The target is a coiled-coil domain-containing protein from Rhipicephalus.

Target sequence: MAEAASRESFAILCGMIEYVLTTSKLKLESSDYIPGGAFPEDESTRDALSQVLENTAFFGEIILRLPNIAHAVLNMNKAGAVVLNWAIGFSNSTELYDETTTKLINLVAQELGLVERDPNYHNPYAVKQAKSESPVPPTEPVPKKKKKKIQRGPRLSRAEL

Starting minibinder: MSKEEKARWLRRLFGRLGKGAFKFYKENLRITGDKAGALRKYNKIMNAFDVMKSIILEEVKND

Every structure and outcome here comes from prediction rather than measurement, and real binding may differ.

## Variant 1

We begin with K19R, G20P, A48H and D50G, and predicted affinity is lower. The model cannot place this variant reliably, so we reason from the starting contacts. The binder's Ala48 nestles against the target's Ser9, Ile12 and Leu13, where histidine may be too bulky. Proline and glycine also tend to destabilize helices.

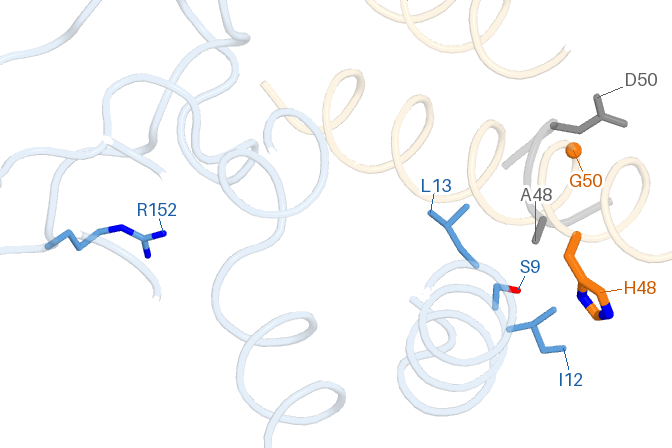
A48H and D50G near the target's Ser9, Ile12 and Leu13, with old side chains in gray, new ones in orange and target residues in blue. These views use one predicted model apiece and draw its polar contacts as dashes; a bond that most other predictions lack is treated as absent in the text.

## Variant 2

K19P, I45L, V51I and S54N come out behind in the prediction, again without a trustworthy arrangement. Proline removes the charge that pairs the binder's Lys19 with the target's Asp47, and may kink the first helix. I45L reshapes a side chain resting on the target's Ile12 and Met16. Either could contribute.

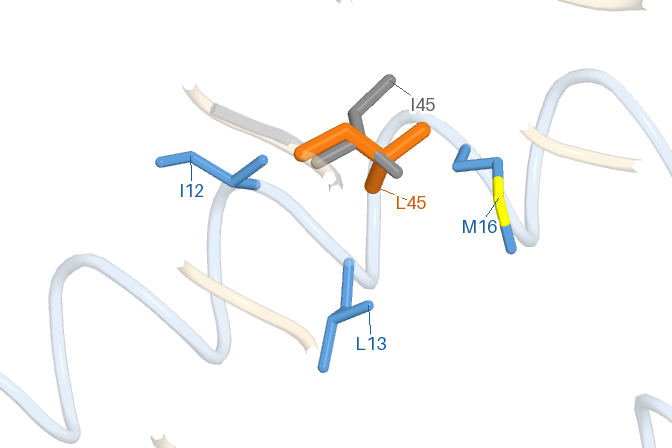
I45L beside the target's Ile12, Leu13 and Met16.

## Variant 3

With L13E and L17A, the binder is less likely to bind, by the model. Both original leucines lie against the target's Glu54 and Phe58. No clear binding position emerges, but we can suspect that glutamate repels Glu54 while alanine gives up hydrophobic surface.

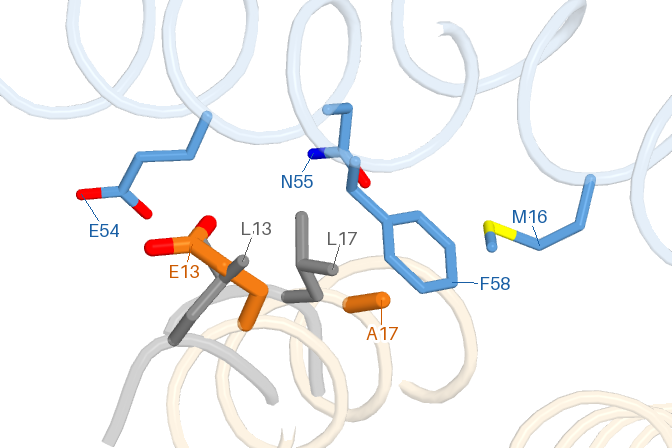
L13E and L17A with the target's Met16, Glu54, Asn55 and Phe58.

## Variant 4

R40F with V51S is computed to be unfavorable, and the geometry is uncertain. The binder's Arg40 has no lasting contact to lose, whereas its Val51 touches the target's Met1 and Ser9. A smaller, polar serine may cover that spot less well. We still have the starting design.

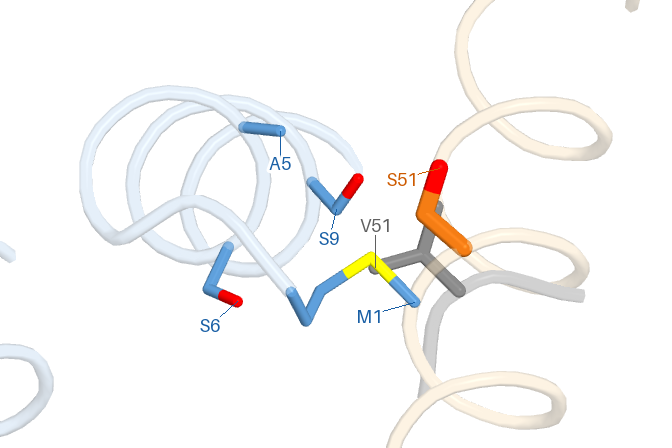
V51S, overlaid on the earlier design's pose, near the target's Met1, Ala5, Ser6 and Ser9.

## Variant 5

Next come G20D and F49Y, and predicted affinity is much higher. Where glycine only grazed the target, the binder's Asp20 now leans on the target's Tyr19. Tyr49 keeps the old phenylalanine's contacts with the target's Leu13 and Met16, but leaves Phe58.

The whole binder shifts. Its Trp9 and Leu10 reach the target's Phe58 and its Lys6 forms a salt bridge with Glu61, while its Leu17 lets go of Asn55 and Phe58 and its Lys23 loses Asp47. The new seating may explain the gain, though neither mutation can claim it alone. This becomes the working design.

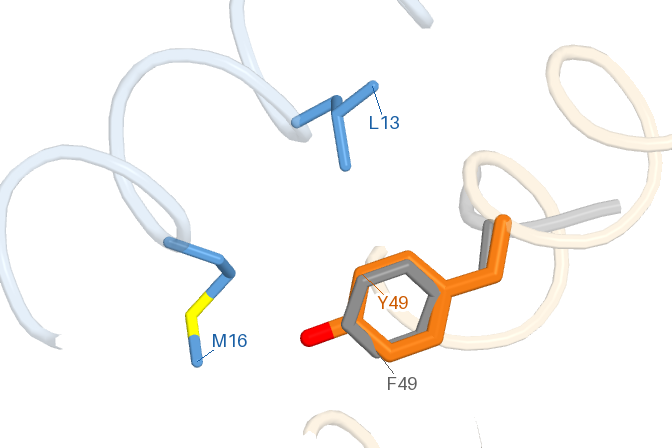
F49Y against the target's Leu13 and Met16, with the old binder overlaid on the new pose.

## Variant 6

F14V and A21R fall far behind in the prediction, with no dependable placement. Valine probably cannot replace the large ring that the binder's Phe14 sets against the target's Phe58. Arginine, meanwhile, puts a long, charged side chain where alanine just brushes the target's Met16.

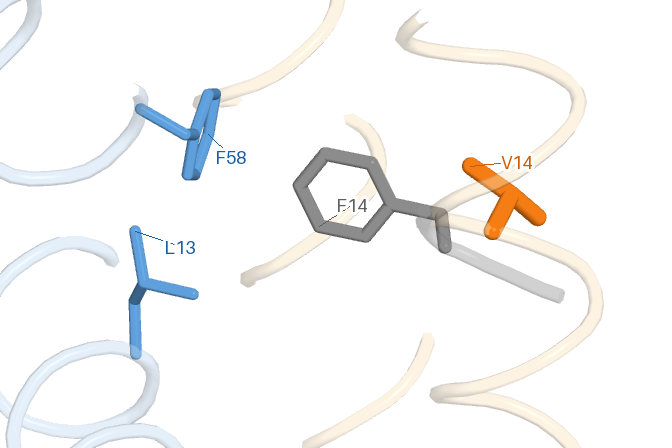
F14V, overlaid on the earlier design's pose, near the target's Leu13 and Phe58.

## Variant 7

Combining M1E, L13V, F24Y and V51K makes the binder much less likely to bind, by the model. All four alter contacting residues, and the resulting complex is uncertain. Valine at binder position 13 may fall short of the target's Glu54, Asn55 and Phe58, and lysine brings a charge to the snug contact with the target's Ser9.

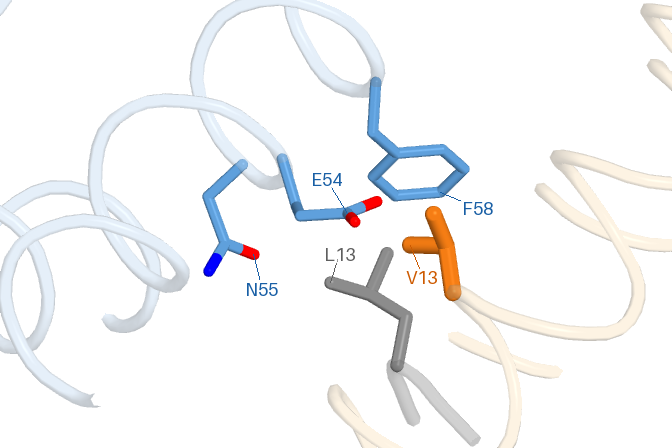
L13V facing the target's Glu54, Asn55 and Phe58.

## Variant 8

For S2P, R12K, L17I and F24I, predicted affinity is much lower. In the working design, the binder's Arg12 pairs with the target's Glu54, its Leu17 meets Ile17, and its Phe24 covers Met16 and Tyr19. The replacements preserve charge or hydrophobicity there, so shape may matter, but without a credible structure we cannot say where.

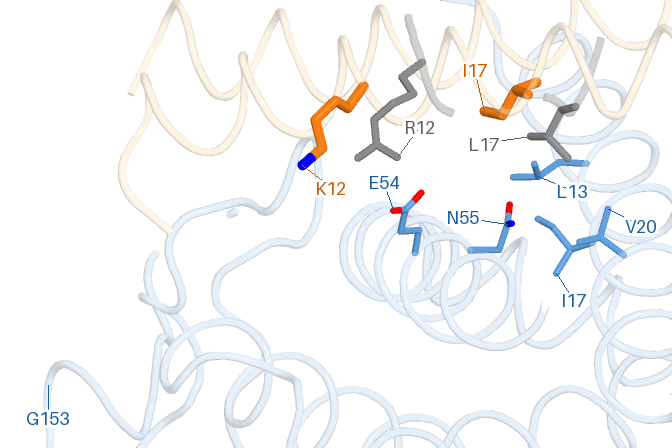
L17I and R12K with the target's Leu13, Ile17, Val20, Glu54 and Asn55.

## Variant 9

The pair I45L and V60T is computed to be strongly unfavorable, and the binder finds no convincing position. Its Val60 has no regular contact, so suspicion falls on Ile45, which fits against the target's Ile12 and Met16. I45L has now appeared in two setbacks, although threonine could also weaken the binder's helix.

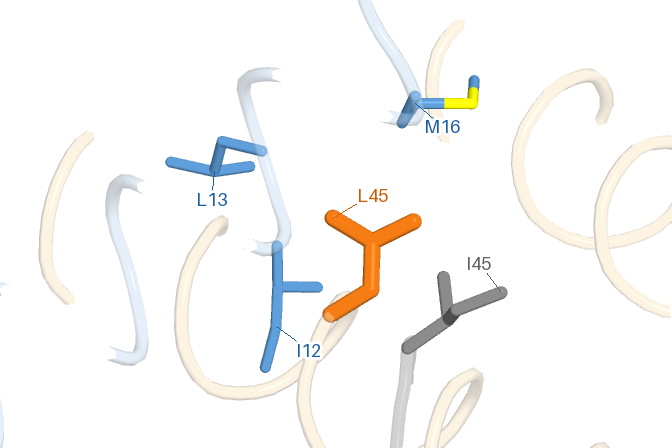
I45L next to the target's Ile12, Leu13 and Met16.

## Variant 10

E5R, L10F, A21E and K44N together come out far behind in the prediction. Asparagine cannot keep the salt bridge from the binder's Lys44 to the target's Glu8, and glutamate places a charge near the target's hydrophobic Met16. L10F enlarges a residue touching the target's Phe58, but the structure is too uncertain to judge its fit.

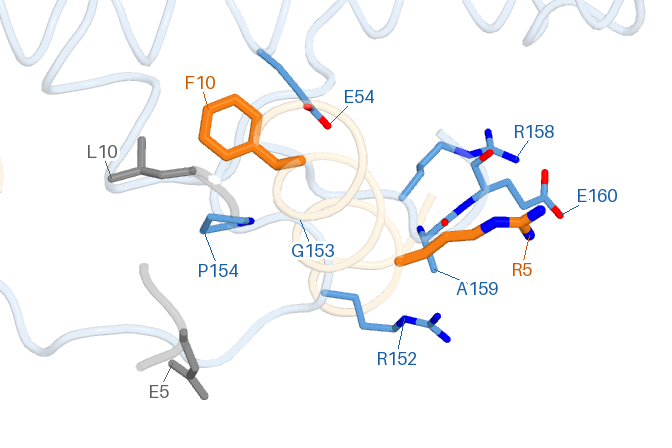
E5R and L10F, overlaid on the earlier design's pose, with the target's Glu54, Arg152, Pro154 and Arg158.

## Variant 11

Predicted affinity is far lower with L13F, R16E, I56E and N62V, and no reliable complex results. R16E turns the binder's salt bridge with the target's Asp47 into a possible repulsion. I56E puts a charge where isoleucine meets the target's Phe58, Ile62 and Arg65, which is plausibly costly beside the first two.

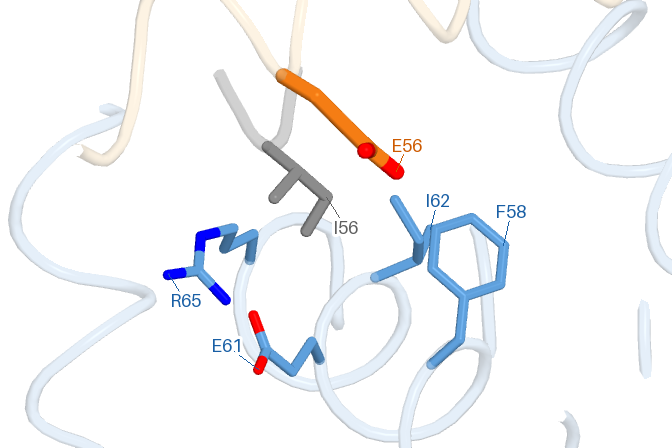
I56E, overlaid on the earlier design's pose, near the target's Phe58, Glu61, Ile62 and Arg65.

## Variant 12

R16L and E59M make the binder much more likely to bind, by the model. Binder position 16 gives up the target's Asp47 and Gln51, and now only skims Glu54. Position 59 trades a backbone hydrogen bond with the target's Lys128 for contact with Arg65, whose long hydrocarbon stem can suit methionine.

The binder moves again, bringing its Trp9 to the target's Ala57 and its Leu17 back to Phe58, while its Asp20 leaves Tyr19. Better nonpolar packing may outweigh the lost polar bonds. We carry both mutations into the working design.

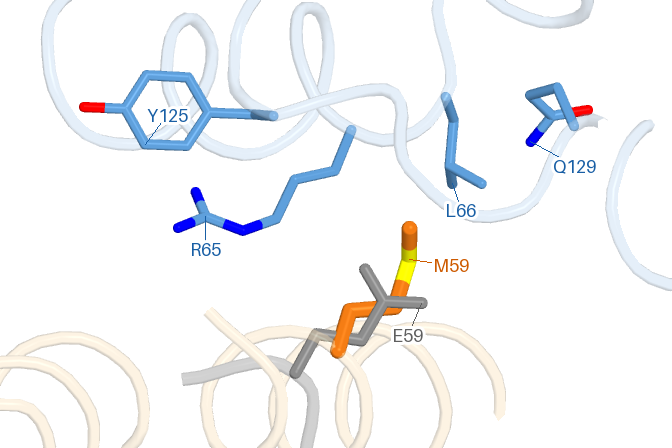
E59M with the target's Arg65, Leu66, Tyr125 and Gln129.

## Variant 13

L10Y and R12Y leave predicted affinity about the same. The binder's Tyr10 extends leucine's contact with the target's Phe58 to Ile62 and Glu61, hydrogen bonding to the latter. However, Tyr12 loses the salt bridge to the target's Glu54, and the shifted binder's Trp9 leaves Ala57 and Phe58. Gains and losses may cancel, and we keep neither mutation.

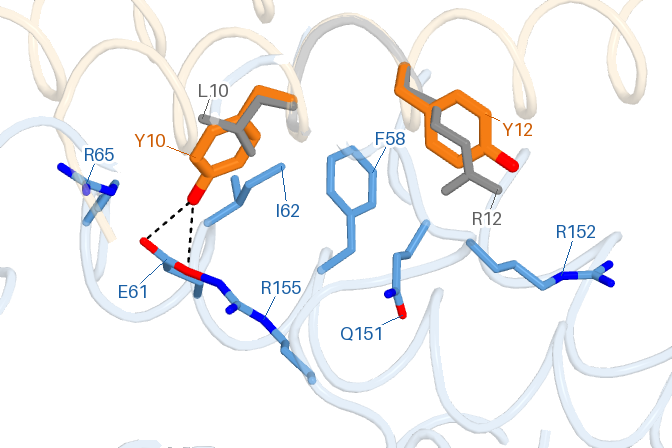
L10Y and R12Y near the target's Phe58, Glu61, Ile62 and Arg152, with the old binder overlaid on the new pose.

## Variant 14

F14S, D20E, I45V and N62L are computed to be highly unfavorable, leaving the binding geometry unresolved. Two hydrophobic residues shrink: the binder's Phe14, on the target's Leu13 and Phe58, and its Ile45, on Ile12 and Met16. Lost packing is a reasonable guess, though the longer glutamate beside the target's Val20 could contribute.

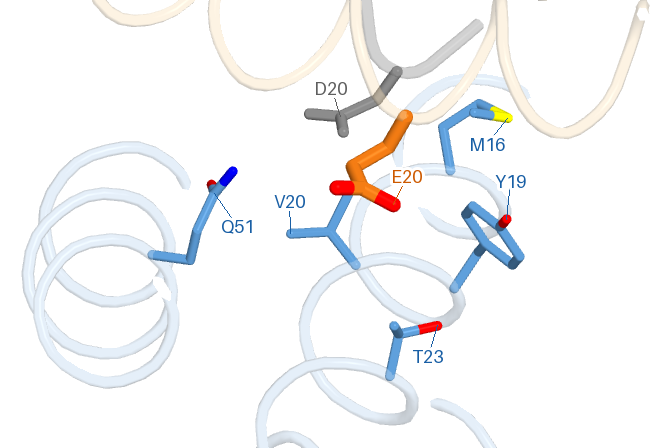
D20E, overlaid on the earlier design's pose, near the target's Met16, Tyr19, Val20 and Gln51.

## Variant 15

With L17I and Y49R, the variant lands well behind in the prediction. Tyrosine lay against the target's Leu13 and Met16, but arginine hardly reaches Leu13, suggesting that a charge suits this hydrophobic patch poorly. The binder's new Ile17 keeps the target's Phe58 and exchanges Ile17 for Leu13. As the binder shifts, its Lys6 also loses the salt bridge to the target's Glu61.

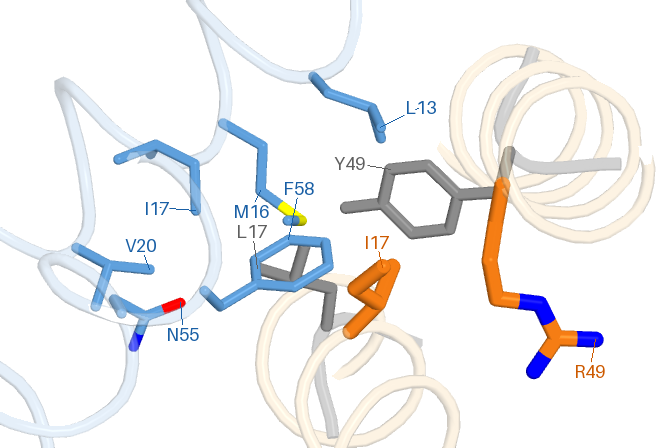
L17I and Y49R with the target's Leu13, Met16, Ile17 and Phe58.

## Variant 16

K6Y, R12N, L13F and F24V finish roughly level in the prediction. The binder's Tyr6 replaces a salt bridge to the target's Glu61 with a hydrogen bond, and removes a positive charge near Arg65. Its Phe13 adds the target's Asn55, and its Val24 adds Met16. Perhaps offsetting this, Asn12 loses the target's Glu54, and the binder's Met52 slips off Ser6 and Leu66. The working design stays.

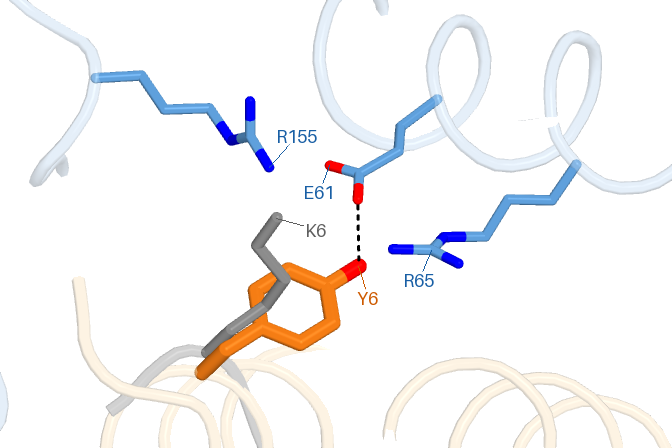
K6Y near the target's Glu61 and Arg65, with the old binder overlaid on the new pose.

## Variant 17

With L10F, L13Q, F24H and Y49L, predicted affinity is higher. The binder's Phe10 spreads from the target's Phe58 onto Glu61, Ile62 and Arg65, and its His24 touches Met16 as well as Tyr19. Gln13 retains only the target's Phe58, and Leu49 only Leu13. Nearby, the binder's Leu17 leaves Phe58 and joins its Ala21 on the target's Met16, while its Asp20 hydrogen bonds to Gln51.

Broader coverage may explain the gain, but L10F also appeared in variant 10, so context evidently matters. All four mutations enter the working design.

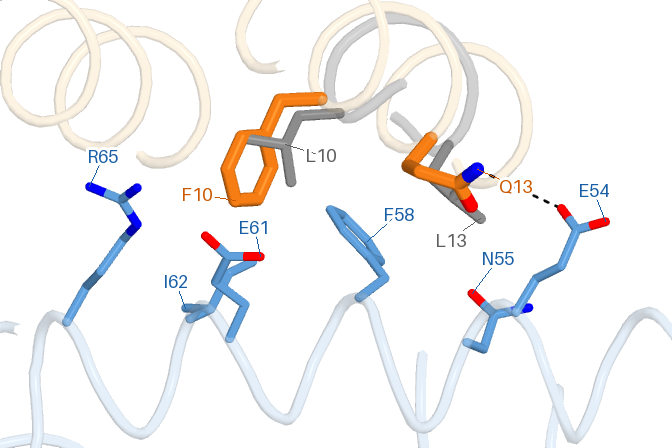
L10F and L13Q with the target's Glu54, Phe58, Glu61, Ile62 and Arg65.

## Variant 18

D20M and M59W are computed to be about neutral. The binder's Met20 still touches the target's Val20 but loses the hydrogen bond to Gln51. Its Trp59 stays on the target's Arg65, hydrogen bonds to that residue's backbone, and swaps Leu66 for Tyr125. The binder's Ile56 picks up Leu66, while its Asp63 loses a salt bridge to Arg65. These look like even trades, and neither mutation is kept.

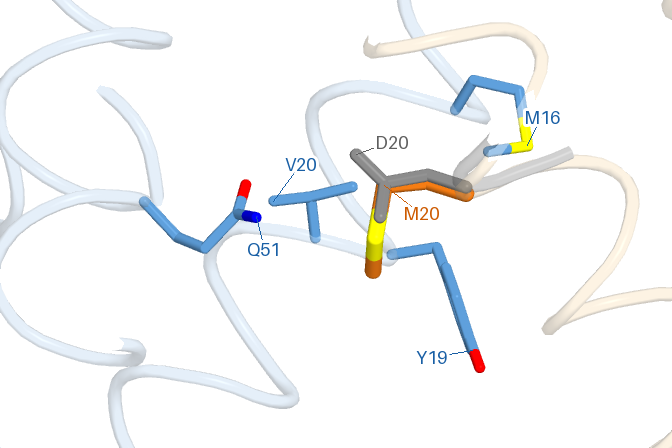
D20M beside the target's Met16, Tyr19, Val20 and Gln51.

## What the predictions favor

The best design is variant 17, which carries L10F, L13Q, R16L, G20D, F24H, F49L and E59M relative to the start. It comes out far ahead of the start in the prediction, with a confidently modelled interface.

Final sequence: MSKEEKARWFRRQFGLLGKDAFKHYKENLRITGDKAGALRKYNKIMNALDVMKSIILEMVKND

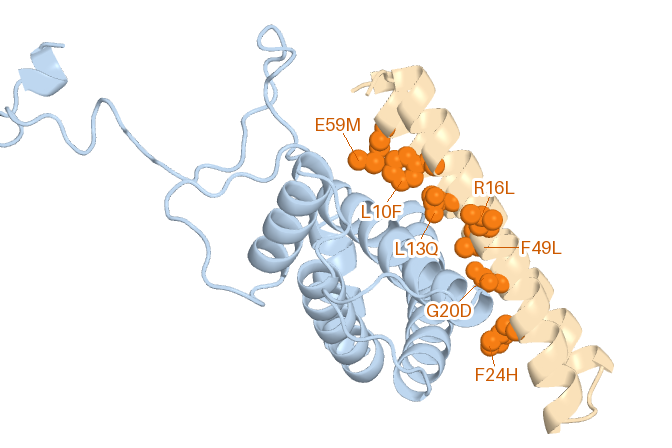
The final complex, with the target in pale blue, the binder in pale orange and side chains that differ from the start as orange spheres.

Mutations always came in groups, so these preferences are inferences. The predictions favor two binder helices covering a largely hydrophobic surface. On the first, aromatic residues at positions 9, 10 and 14 gather around the target's Phe58, with an uncharged residue such as glutamine at 13. Leucine at 17 and a small alanine at 21 meet the target's Met16, and histidine at 24 spans Met16 and Tyr19.

On the second helix, the model favors Ile45, Ala48, Val51 and Met52, with leucine or an uncharged aromatic at 49, against the target's Ser9, Ile12, Leu13 and Met16. Hydrophobic residues at binder positions 55, 56 and 59 continue the contact over the target's Ile62, Arg65 and Leu66.

Polar partners line the edges: the binder's Lys6 with the target's Glu61, Lys44 with Glu8, Asp63 with Arg65, Asp20 with Gln51, and Glu27 with Tyr19. Those at 6, 20 and 63 can be traded away at little predicted cost when other contacts form.

The predictions argue against prolines within the helices, shrinking the binder's Phe14, reshaping its Leu17, Ile45 or Val51, and placing charges at binder positions 13, 21, 49 or 56, where the target offers nonpolar surface.